Mutations in a minibinder against a Strongyloididae Aurora kinase

The target was an Aurora kinase from Strongyloididae.

Target sequence: MSMDEFEVGYPLGKGGFGSVFLVRLKADTRRLYALKIMYKSQLEESNLMKQLANEINIQQKLNHPHIAKLQTWWKTDERFFLLMDYCHYGCLFQTIQKGPLDEGTAFKIFKQVVDAVHFCHQNNIIHRDIKPENILFWKKDHIKLTDFGWSASFNAGQKNQTYCGTLEYMCPEIICNCPYDYRVDNWALGVLLYEMAHGMSPFAASDERSCEKRIMRLDIVFNNDSVSRRLKTMVLNLLKKVPAQRMSLSDVLKDLNDF

Starting binder sequence: MLFFNVDDYEGFFEFFEKVNFEILSEDYYEYSDDIDVGVKQFRIGDILYAVISVFDEDSGNEDYDMIPANDKTDEDIEEFIENSILRLLRR

Structure prediction before any mutation:
């Protein structure tokens, strides 16, 4: 694969390690992709070549209708190129900014996200950065989970220790810099369900220290009277301080499928 | 023109790494029963751009159009949206 096969469209994003562009295939201009371009020199300077190799390896393992696919990748002397699904209807963050979602819509989206995360866990992958910004609309009613830059593989009995993710979505064991397992994603899913229903996260605060205190105290207030007992119960079953007490994703999917 | 073929991809990517890029807004909404519209505004250097996305659920077709937007009013943007929809429906 090379750039000769593509036409380049507008930029989709720019970060510290590279840029993302909309591209289309010359052979079939209806086939659109997101092309992530990263400089080898910057990755080497930041000691991130291993992290990039891990991201590629993880994305290649994950073939699921609700996970953004790494179609292919290649390199030149100067750059890495990752060809990825382009999601046509923006991200869930933008949808939530317009206001709380009705419960039916929230559960339809939630089921797709949980299905994707459950698939990751079955393949020994922890996402570690689940949030509305990383949930993209492939089509109007079809989401895909993206941004595996913080993802990790795990083995039975092995714990992770990297402090990563987004503060409002972080579980207590990450905040404490304690060893953790895949159940960090179960916590983040509880935060996600709450945010879809309320328009804001349960632990939002004016500063980082106040946010951390709310997380550690499990300071959750349900202030949207239209939110059902079922939704409140599921949020609380995922937002347990003790990881082993968090509702399993198998049980979440079973509950969502009974209706 | 939205998509282009560049003779020197290395030079193009090096240029973009040096220029300021800022996403200012993104909005997606239902224009009619079968037509969805997206409007994305961003800045490359000193130039503001608007990207209009149109989606026809009936045909499955979609199209994109990008315009310089420094001097465009909301009415100008709405006219570009309507023209983009018409072009899509003619396909």
């Amino acid at each position: 694969m090379s750039m000769d096969e593509f036409e380049v469209g507008y930029p989709l994003g720019k970060g510290g390690f590279g840029s993302v562009f909309l591209v289309r295939l010359k052979a079939d201009t209806r086939r659109l992709y997101a092309l992530k371009i990263m400089y080898k020199s910057q990755l080497e300077e930041s000691n991130l070549m291993k992290q990039l190799a891990n991201e590629i390896n993880i994305q290649q393992k994950l073939n699921h209708p609700h996970i953004a696919k790494l179609q292919t990748w290649w390199k030149t002397d100067e750059r890495f190129f990752l060809l990825m699904d382009y999601c046509h209807y923006g991200c869930l963050f933008q949808t939530i900014q317009k206001g709380p979602l009705d419960e039916g819509t929230a559960f339809k989206i939630f089921k797709q996200v949980v299905d994707a995360v459950h698939f990751c866990h079955q393949n020994n992958i922890i996402h570690r950065d689940i949030k509305p910004e990383n949930i993209l609309f492939w089509k109007k009613d079809h989401i895909k989970l993206t941004d595996f830059g913080w993802s990790a593989s795990f083995n039975a009995g092995q714990k992770n220790q990297t402090y990563c993710g987004t503060l409002e979505y972080m579980c207590p064991e990450i905040i404490c810099n304690c060893p953790y397992d895949y159940r960090v994603d179960n916590w983040a899913l509880g935060v996600l369900l709450y945010e879809m229903a309320h328009g804001m996260s349960p632990f939002a605060a004016s500063d980082e220290r106040s946010c951390e205190k709310r997380i550690m105290r499990l300071d959750i207030v349900f202030n949207n009277d239209s939110v059902s007992r079922r939704l409140k119960t599921m949020v609380l079953n995922l937002l347990k301080k003790v990881p082993a007490q968090r509702m399993s994703l198998s049980d979440v999917l079973k509950d969502l499928n009974d209706f | 023109m939205l998509f282009f073929n560049v003779d020197d991809y290395e030079g193009f990517f090096e240029f973009f790494e040096k220029v300021n890029f800022e996403i200012l807004s993104e909005d997606y909404y239902e224009y009619s029963d079968d037509i969805d519209v997206g409007v994305k505004q961003f800045r490359i250097g000193d130039i503001l751009y608007a990207v209009i996305s149109v989606f026809d659920e009936d045909s499955g077709n979609e199209d994109y159009d990008m315009i310089p937007a420094n001097d465009k009013t909301d009415e100008d943007i709405e006219e570009f949206i309507e023209n983009s929809i018409l072009r899509l429906l003619r396909r």

All structures and changes in binding described here come from a computer model's assessment of each variant's interface, not from measurements.

Round 1 introduced F13→E/Y64→W into the starting binder, the first template, and gave a poorer predicted binder. In the binder's first helix, F13 had packed against target M3, F21, I37, R79 and F81. Glutamate traded that largely hydrophobic patch for a salt bridge to target R79 and a hydrogen bond to Y39. On strand 4, W64 reached more target surface but lost the tyrosine's hydrogen bond to target H88. Either mutation could have been responsible, and neither was kept.

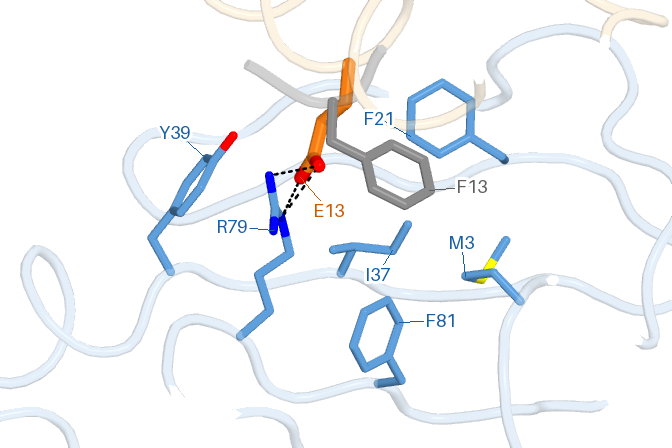
Binder F13→E beside target M3, F21, I37, Y39, R79 and F81, with the old side chain gray, the new one orange and target residues blue. Here and below, any dashes link polar atoms that lie close in one sampled model; the description keeps to bonds found in a majority of the models.

In round 2, D36→F/Y64→M was predicted to bind worse than the template and was dropped. D36, on strand 2, had formed a hydrogen bond with target Y89 and a salt bridge with K140, whereas phenylalanine could only rest against Y89. M64 touched target L22 in place of L32 and H88. Polar contacts thus disappeared at both sites, which may have contributed.

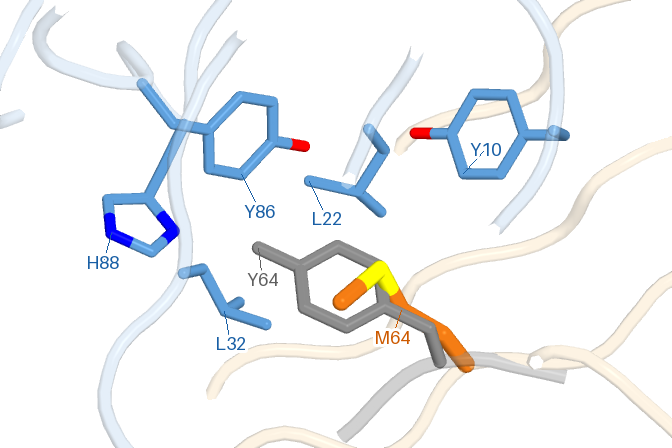
Binder Y64→M with target Y10, L22, L32, Y86 and H88.

Round 3 tried F21→A/Y28→F, both on strand 1, and produced a far poorer predicted binder. The template's F21 lay across target P11, G13 and K14, and its Y28 against target Y89 and G90. Alanine removes a whole ring while phenylalanine removes only a hydroxyl, making position 21 the likelier cause. However, the variant could not be placed reliably on the target, so its contacts were unknown. The template stood.

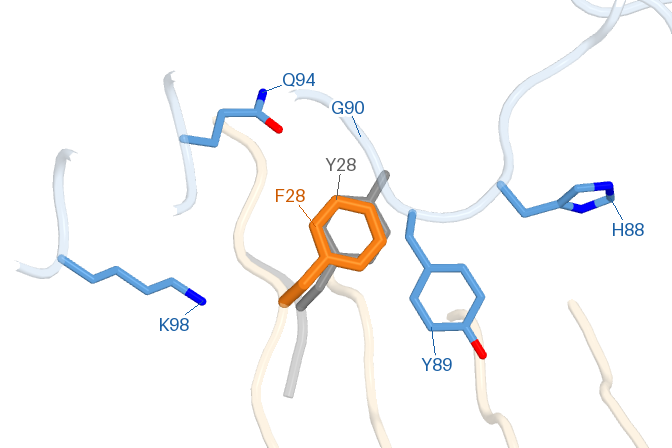
Binder Y28→F near target H88, Y89, G90, Q94 and K98.

With F21→G/E26→H in round 4, the design was predicted to bind much worse and was discarded. G21 only grazed target K14, and the backbone hydrogen bonds from binder F16 and V19 to that lysine vanished. Further along strand 1, H26 exchanged a hydrogen bond to target Q94 for packing on Y89. A bulky residue at binder position 21 may help hold the neighboring backbone against the target.

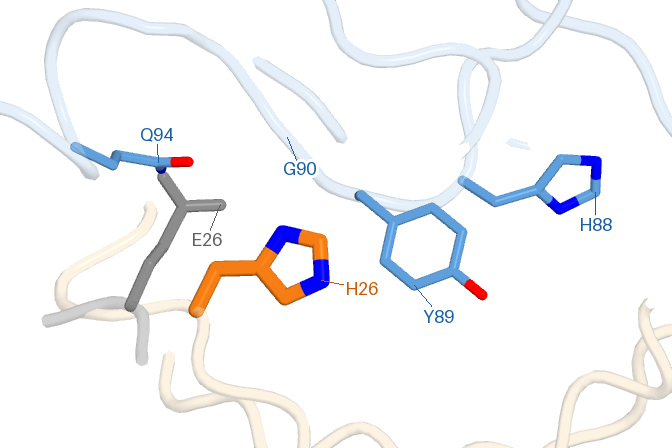
Binder E26→H with target H88, Y89, G90 and Q94.

The round 5 variant, K40→H/F42→Q, was a much poorer predicted binder and was set aside. Both original strand 2 residues had leaned on target Y10, and F42 also covered target P11. No dependable complex emerged for the variant. Losing nonpolar cover over those two target rings is a plausible explanation, though the mutations were not tested separately.

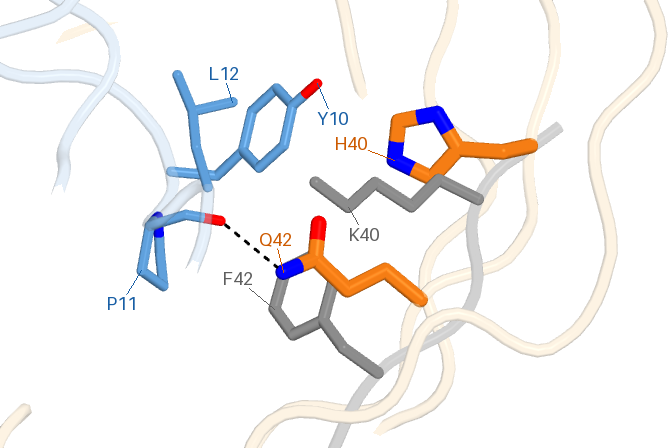
Binder K40→H/F42→Q beside target Y10, P11 and L12.

Round 6 combined F3→Y/F13→D, and this variant was predicted to bind far worse. In the binder's N-terminal loop, F3 had nestled among target E7, G9, L22, V23, R24 and L32. The mutations added a hydroxyl there and put a charge against the hydrophobic patch under F13. The modelled binding position was too uncertain to show which mattered, and the template was unchanged.

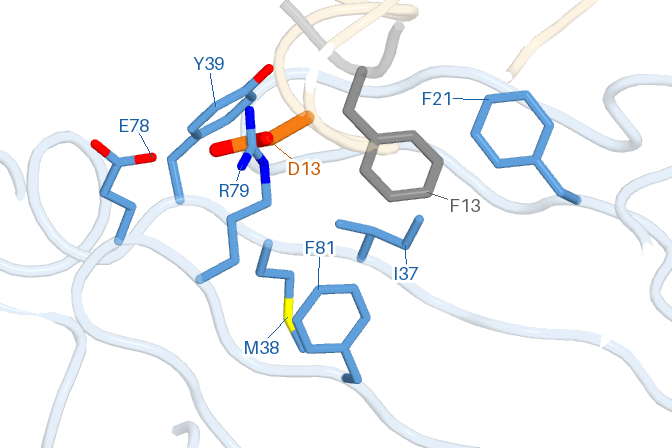
Binder F13→D, overlaid on the template's pose, with target F21, I37, Y39, R79 and F81.

In round 7, F55→H/E62→S was predicted to bind about as well as the template, which was retained. On strand 3, histidine preserved the phenylalanine's packing against target H88 and Y89, as one flat ring often can for another. On strand 4, the short serine gave up a hydrogen bond to target H88 and a salt bridge to K139, suggesting that these were dispensable.

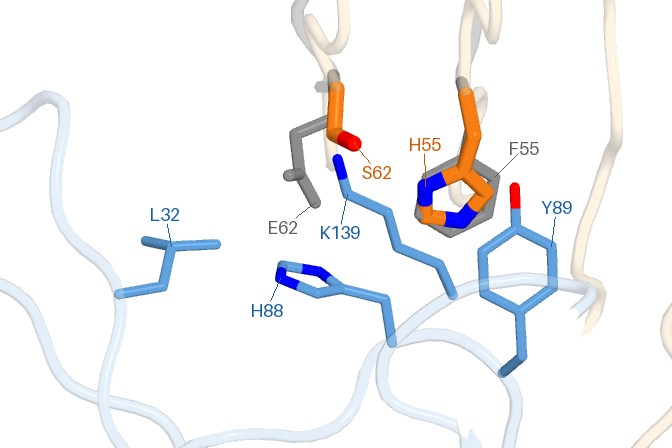
Binder F55→H/E62→S with target L32, H88, Y89 and K139.

F16→Y/V19→D, in round 8, made a far poorer predicted binder and was not kept. In the first helix, Y16 still met target P11 and F21, but lost the phenylalanine's packing on target K14 and S19 and its backbone hydrogen bond to K14. In the following loop, D19 formed a salt bridge to the same lysine in place of another backbone hydrogen bond. The new charge pair apparently could not replace the original close fit.

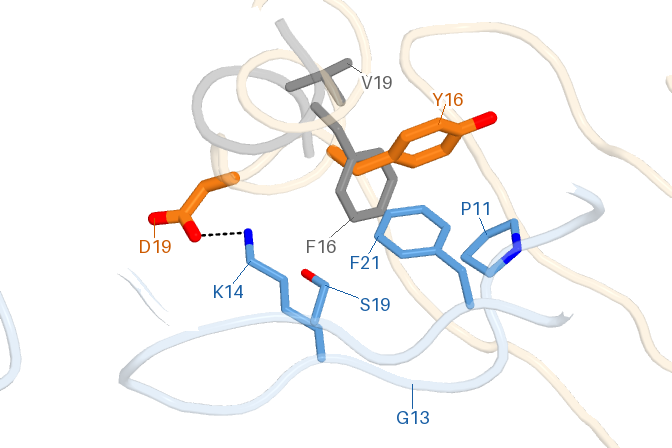
Binder F16→Y/V19→D around target P11, G13, K14, S19 and F21.

Round 9 tested F4→M/E17→Q, which gave a better predicted binder and became the template. In the N-terminal loop, M4 preserved the backbone-to-backbone hydrogen bond with target V8. In the first helix, Q17 kept its contacts with target K14 and Y39, while its hydrogen bond moved from target S19 to Q42, against which it also packed. That contact may have helped, but the two mutations were not separated. Polar links to target H88, K98 and K140 were lost elsewhere, so the contacts explained the gain only partly.

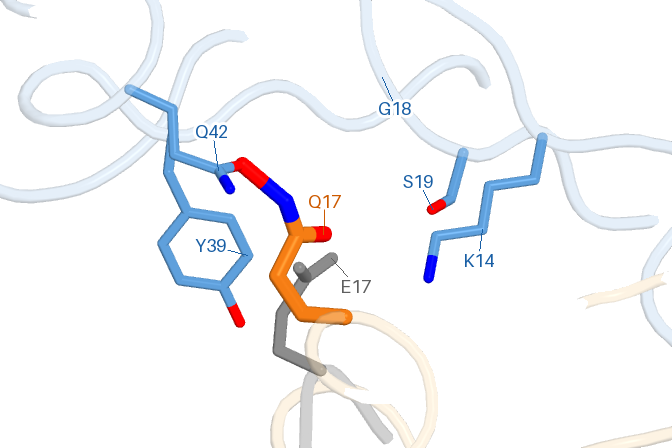
Binder E17→Q with target K14, G18, S19, Y39 and Q42.

In round 10, E10→D/F21→D was predicted to bind much worse than the new template and was dropped. E10, in the first helix, had paired with target R79, and binder F21 had covered the target stretch from P11 to K14. The variant had no trustworthy placement. A small, charged aspartate would probably cover that stretch poorly, in keeping with the alanine and glycine variants.

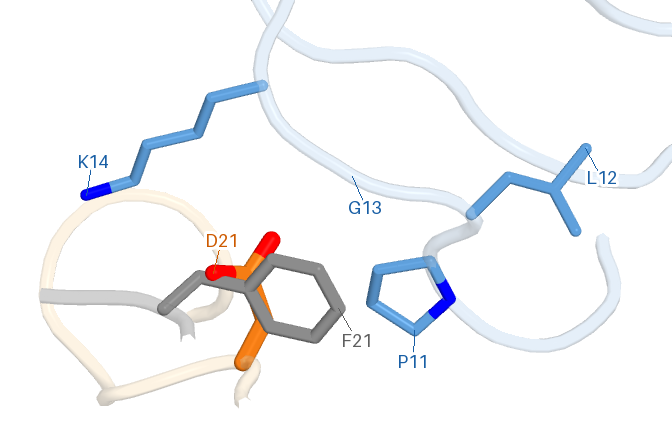
Binder F21→D beside target P11, L12, G13 and K14.

The round 11 pair, F3→W/N61→E, was predicted to bind better and was carried forward into the template. W3 retained all the target neighbors of the phenylalanine and added V8. On strand 4, E61 lay against target R30 as the asparagine had, with no salt bridge. The larger indole may have filled its site more completely, although a contribution from the glutamate could not be excluded.

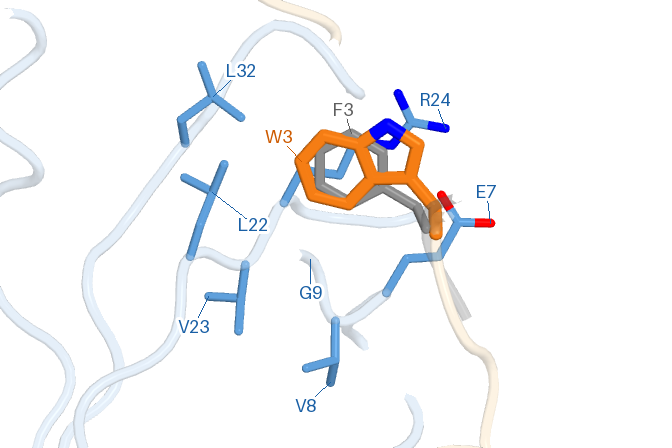
Binder F3→W among target E7, V8, G9, L22, V23, R24 and L32.

Round 12 applied W3→F/F13→L and yielded a poorer predicted binder, so the template stayed. Unlike the phenylalanine of the starting design, this F3 merely brushed target V8, and binder M4 lost its backbone hydrogen bond to that residue. L13 still touched target F21, I37 and R79 but no longer reached M3 or V8. Together, the smaller side chains seemed to loosen the binder's N-terminal region.

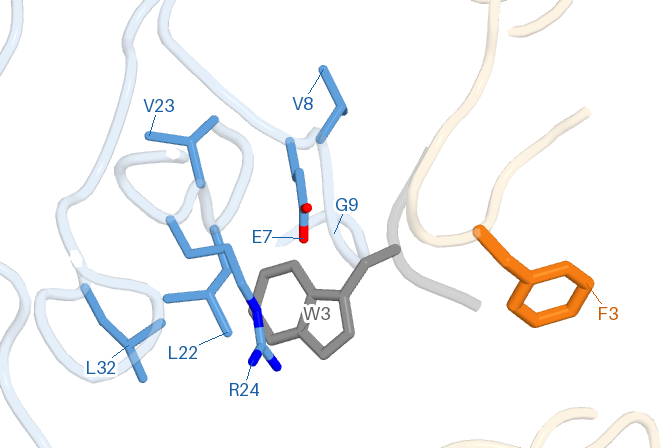
Binder W3→F with target E7, V8, G9, L22, V23, R24 and L32.

D36→H/G60→D, in round 13, left predicted binding essentially unchanged and was not adopted. H36 lost the salt bridge to target K140 but, unlike the phenylalanine of round 2, kept the hydrogen bond to Y89. On strand 4, where glycine had made little contact, D60 paired with target K139, while binder E30 picked up target K140. These exchanges may have balanced out.

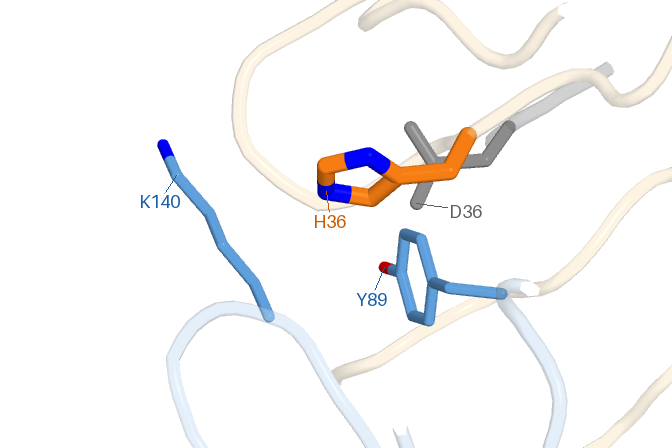
Binder D36→H next to target Y89 and K140.

In round 14, E14→Q/F21→M gave a comparable predicted binder, and the template remained. In the first helix, Q14 shed both a salt bridge to target R79 and a likely repulsion from E78. M21 still covered target P11, L12 and G13, though not K14. Set beside the alanine, glycine and aspartate variants, this suggested that position 21 needs nonpolar bulk more than an aromatic ring.

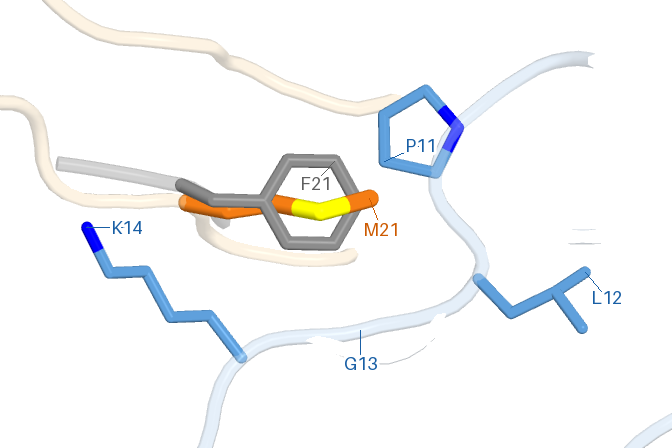
Binder F21→M along target P11, L12, G13 and K14.

Round 15 tried E10→D/F13→D, which was predicted to bind about the same as the template and did not replace it. D10 maintained the salt bridge to target R79. D13 gave up the hydrophobic patch for a hydrogen bond to target Y39, but binder Y9 gained packing on target F21 and I37, and binder V6 on target M3. Those neighbors may have compensated. The earlier losses in variants lacking F13 could therefore have reflected their partner mutations or their templates.

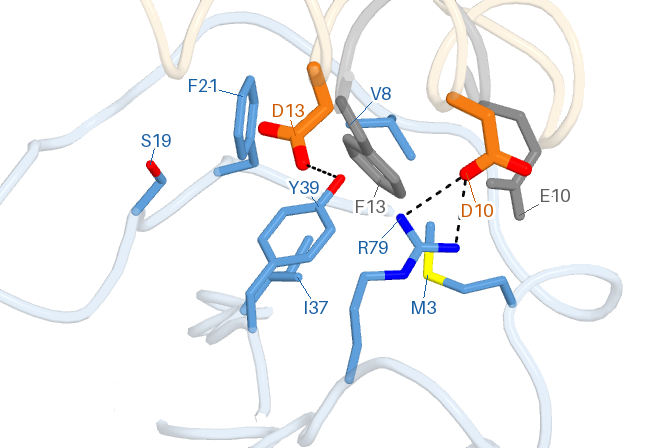
Binder E10→D/F13→D with target M3, V8, F21, I37, Y39 and R79.

The best design overall was the round 11 template, carrying F3→W/F4→M/E17→Q/N61→E. It was predicted to bind far better than the starting binder, and its interface was modelled with confidence.

Final binder sequence: MLWMNVDDYEGFFEFFQKVNFEILSEDYYEYSDDIDVGVKQFRIGDILYAVISVFDEDSGEEDYDMIPANDKTDEDIEEFIENSILRLLRR

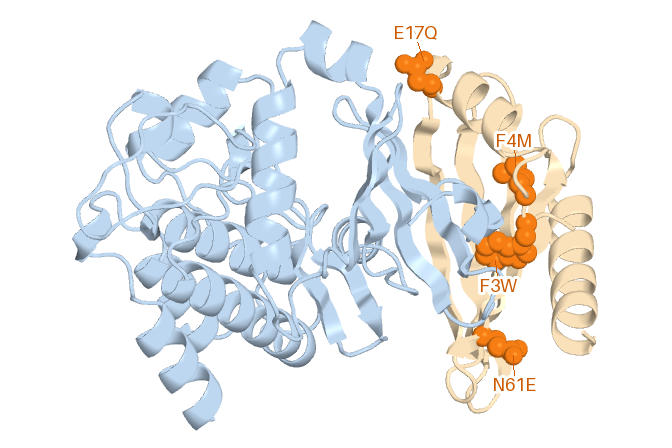
The whole final complex, with the target pale blue, the binder pale orange and the side chains that differ from the start as orange spheres.

For this target, the predictions favored broad nonpolar coverage supported by backbone hydrogen bonds. They preferred a large aromatic at binder position 3, with tryptophan lying against target E7 to G9 and L22 to R24, and the backbone of position 4 bonded to target V8. Binder position 21 appeared to need a bulky hydrophobe, phenylalanine or methionine, over target P11 to G13. The favored design also kept F16 and V19 at target K14, held K40 and F42 at target Y10, and directed the neutral amide of Q17 toward target Q42. Because mutations came in pairs, these assignments remain inferences.

The predictions were more tolerant at binder positions 10, 14, 55, 60 and 62, at 36 when the hydrogen bond to target Y89 survived, and at 13 in one variant where neighbors covered the hydrophobic patch. They argued against small or acidic residues at binder position 21, against trading away the packing on target Y10 and P11, and against giving up the close fit around target K14 for a salt bridge.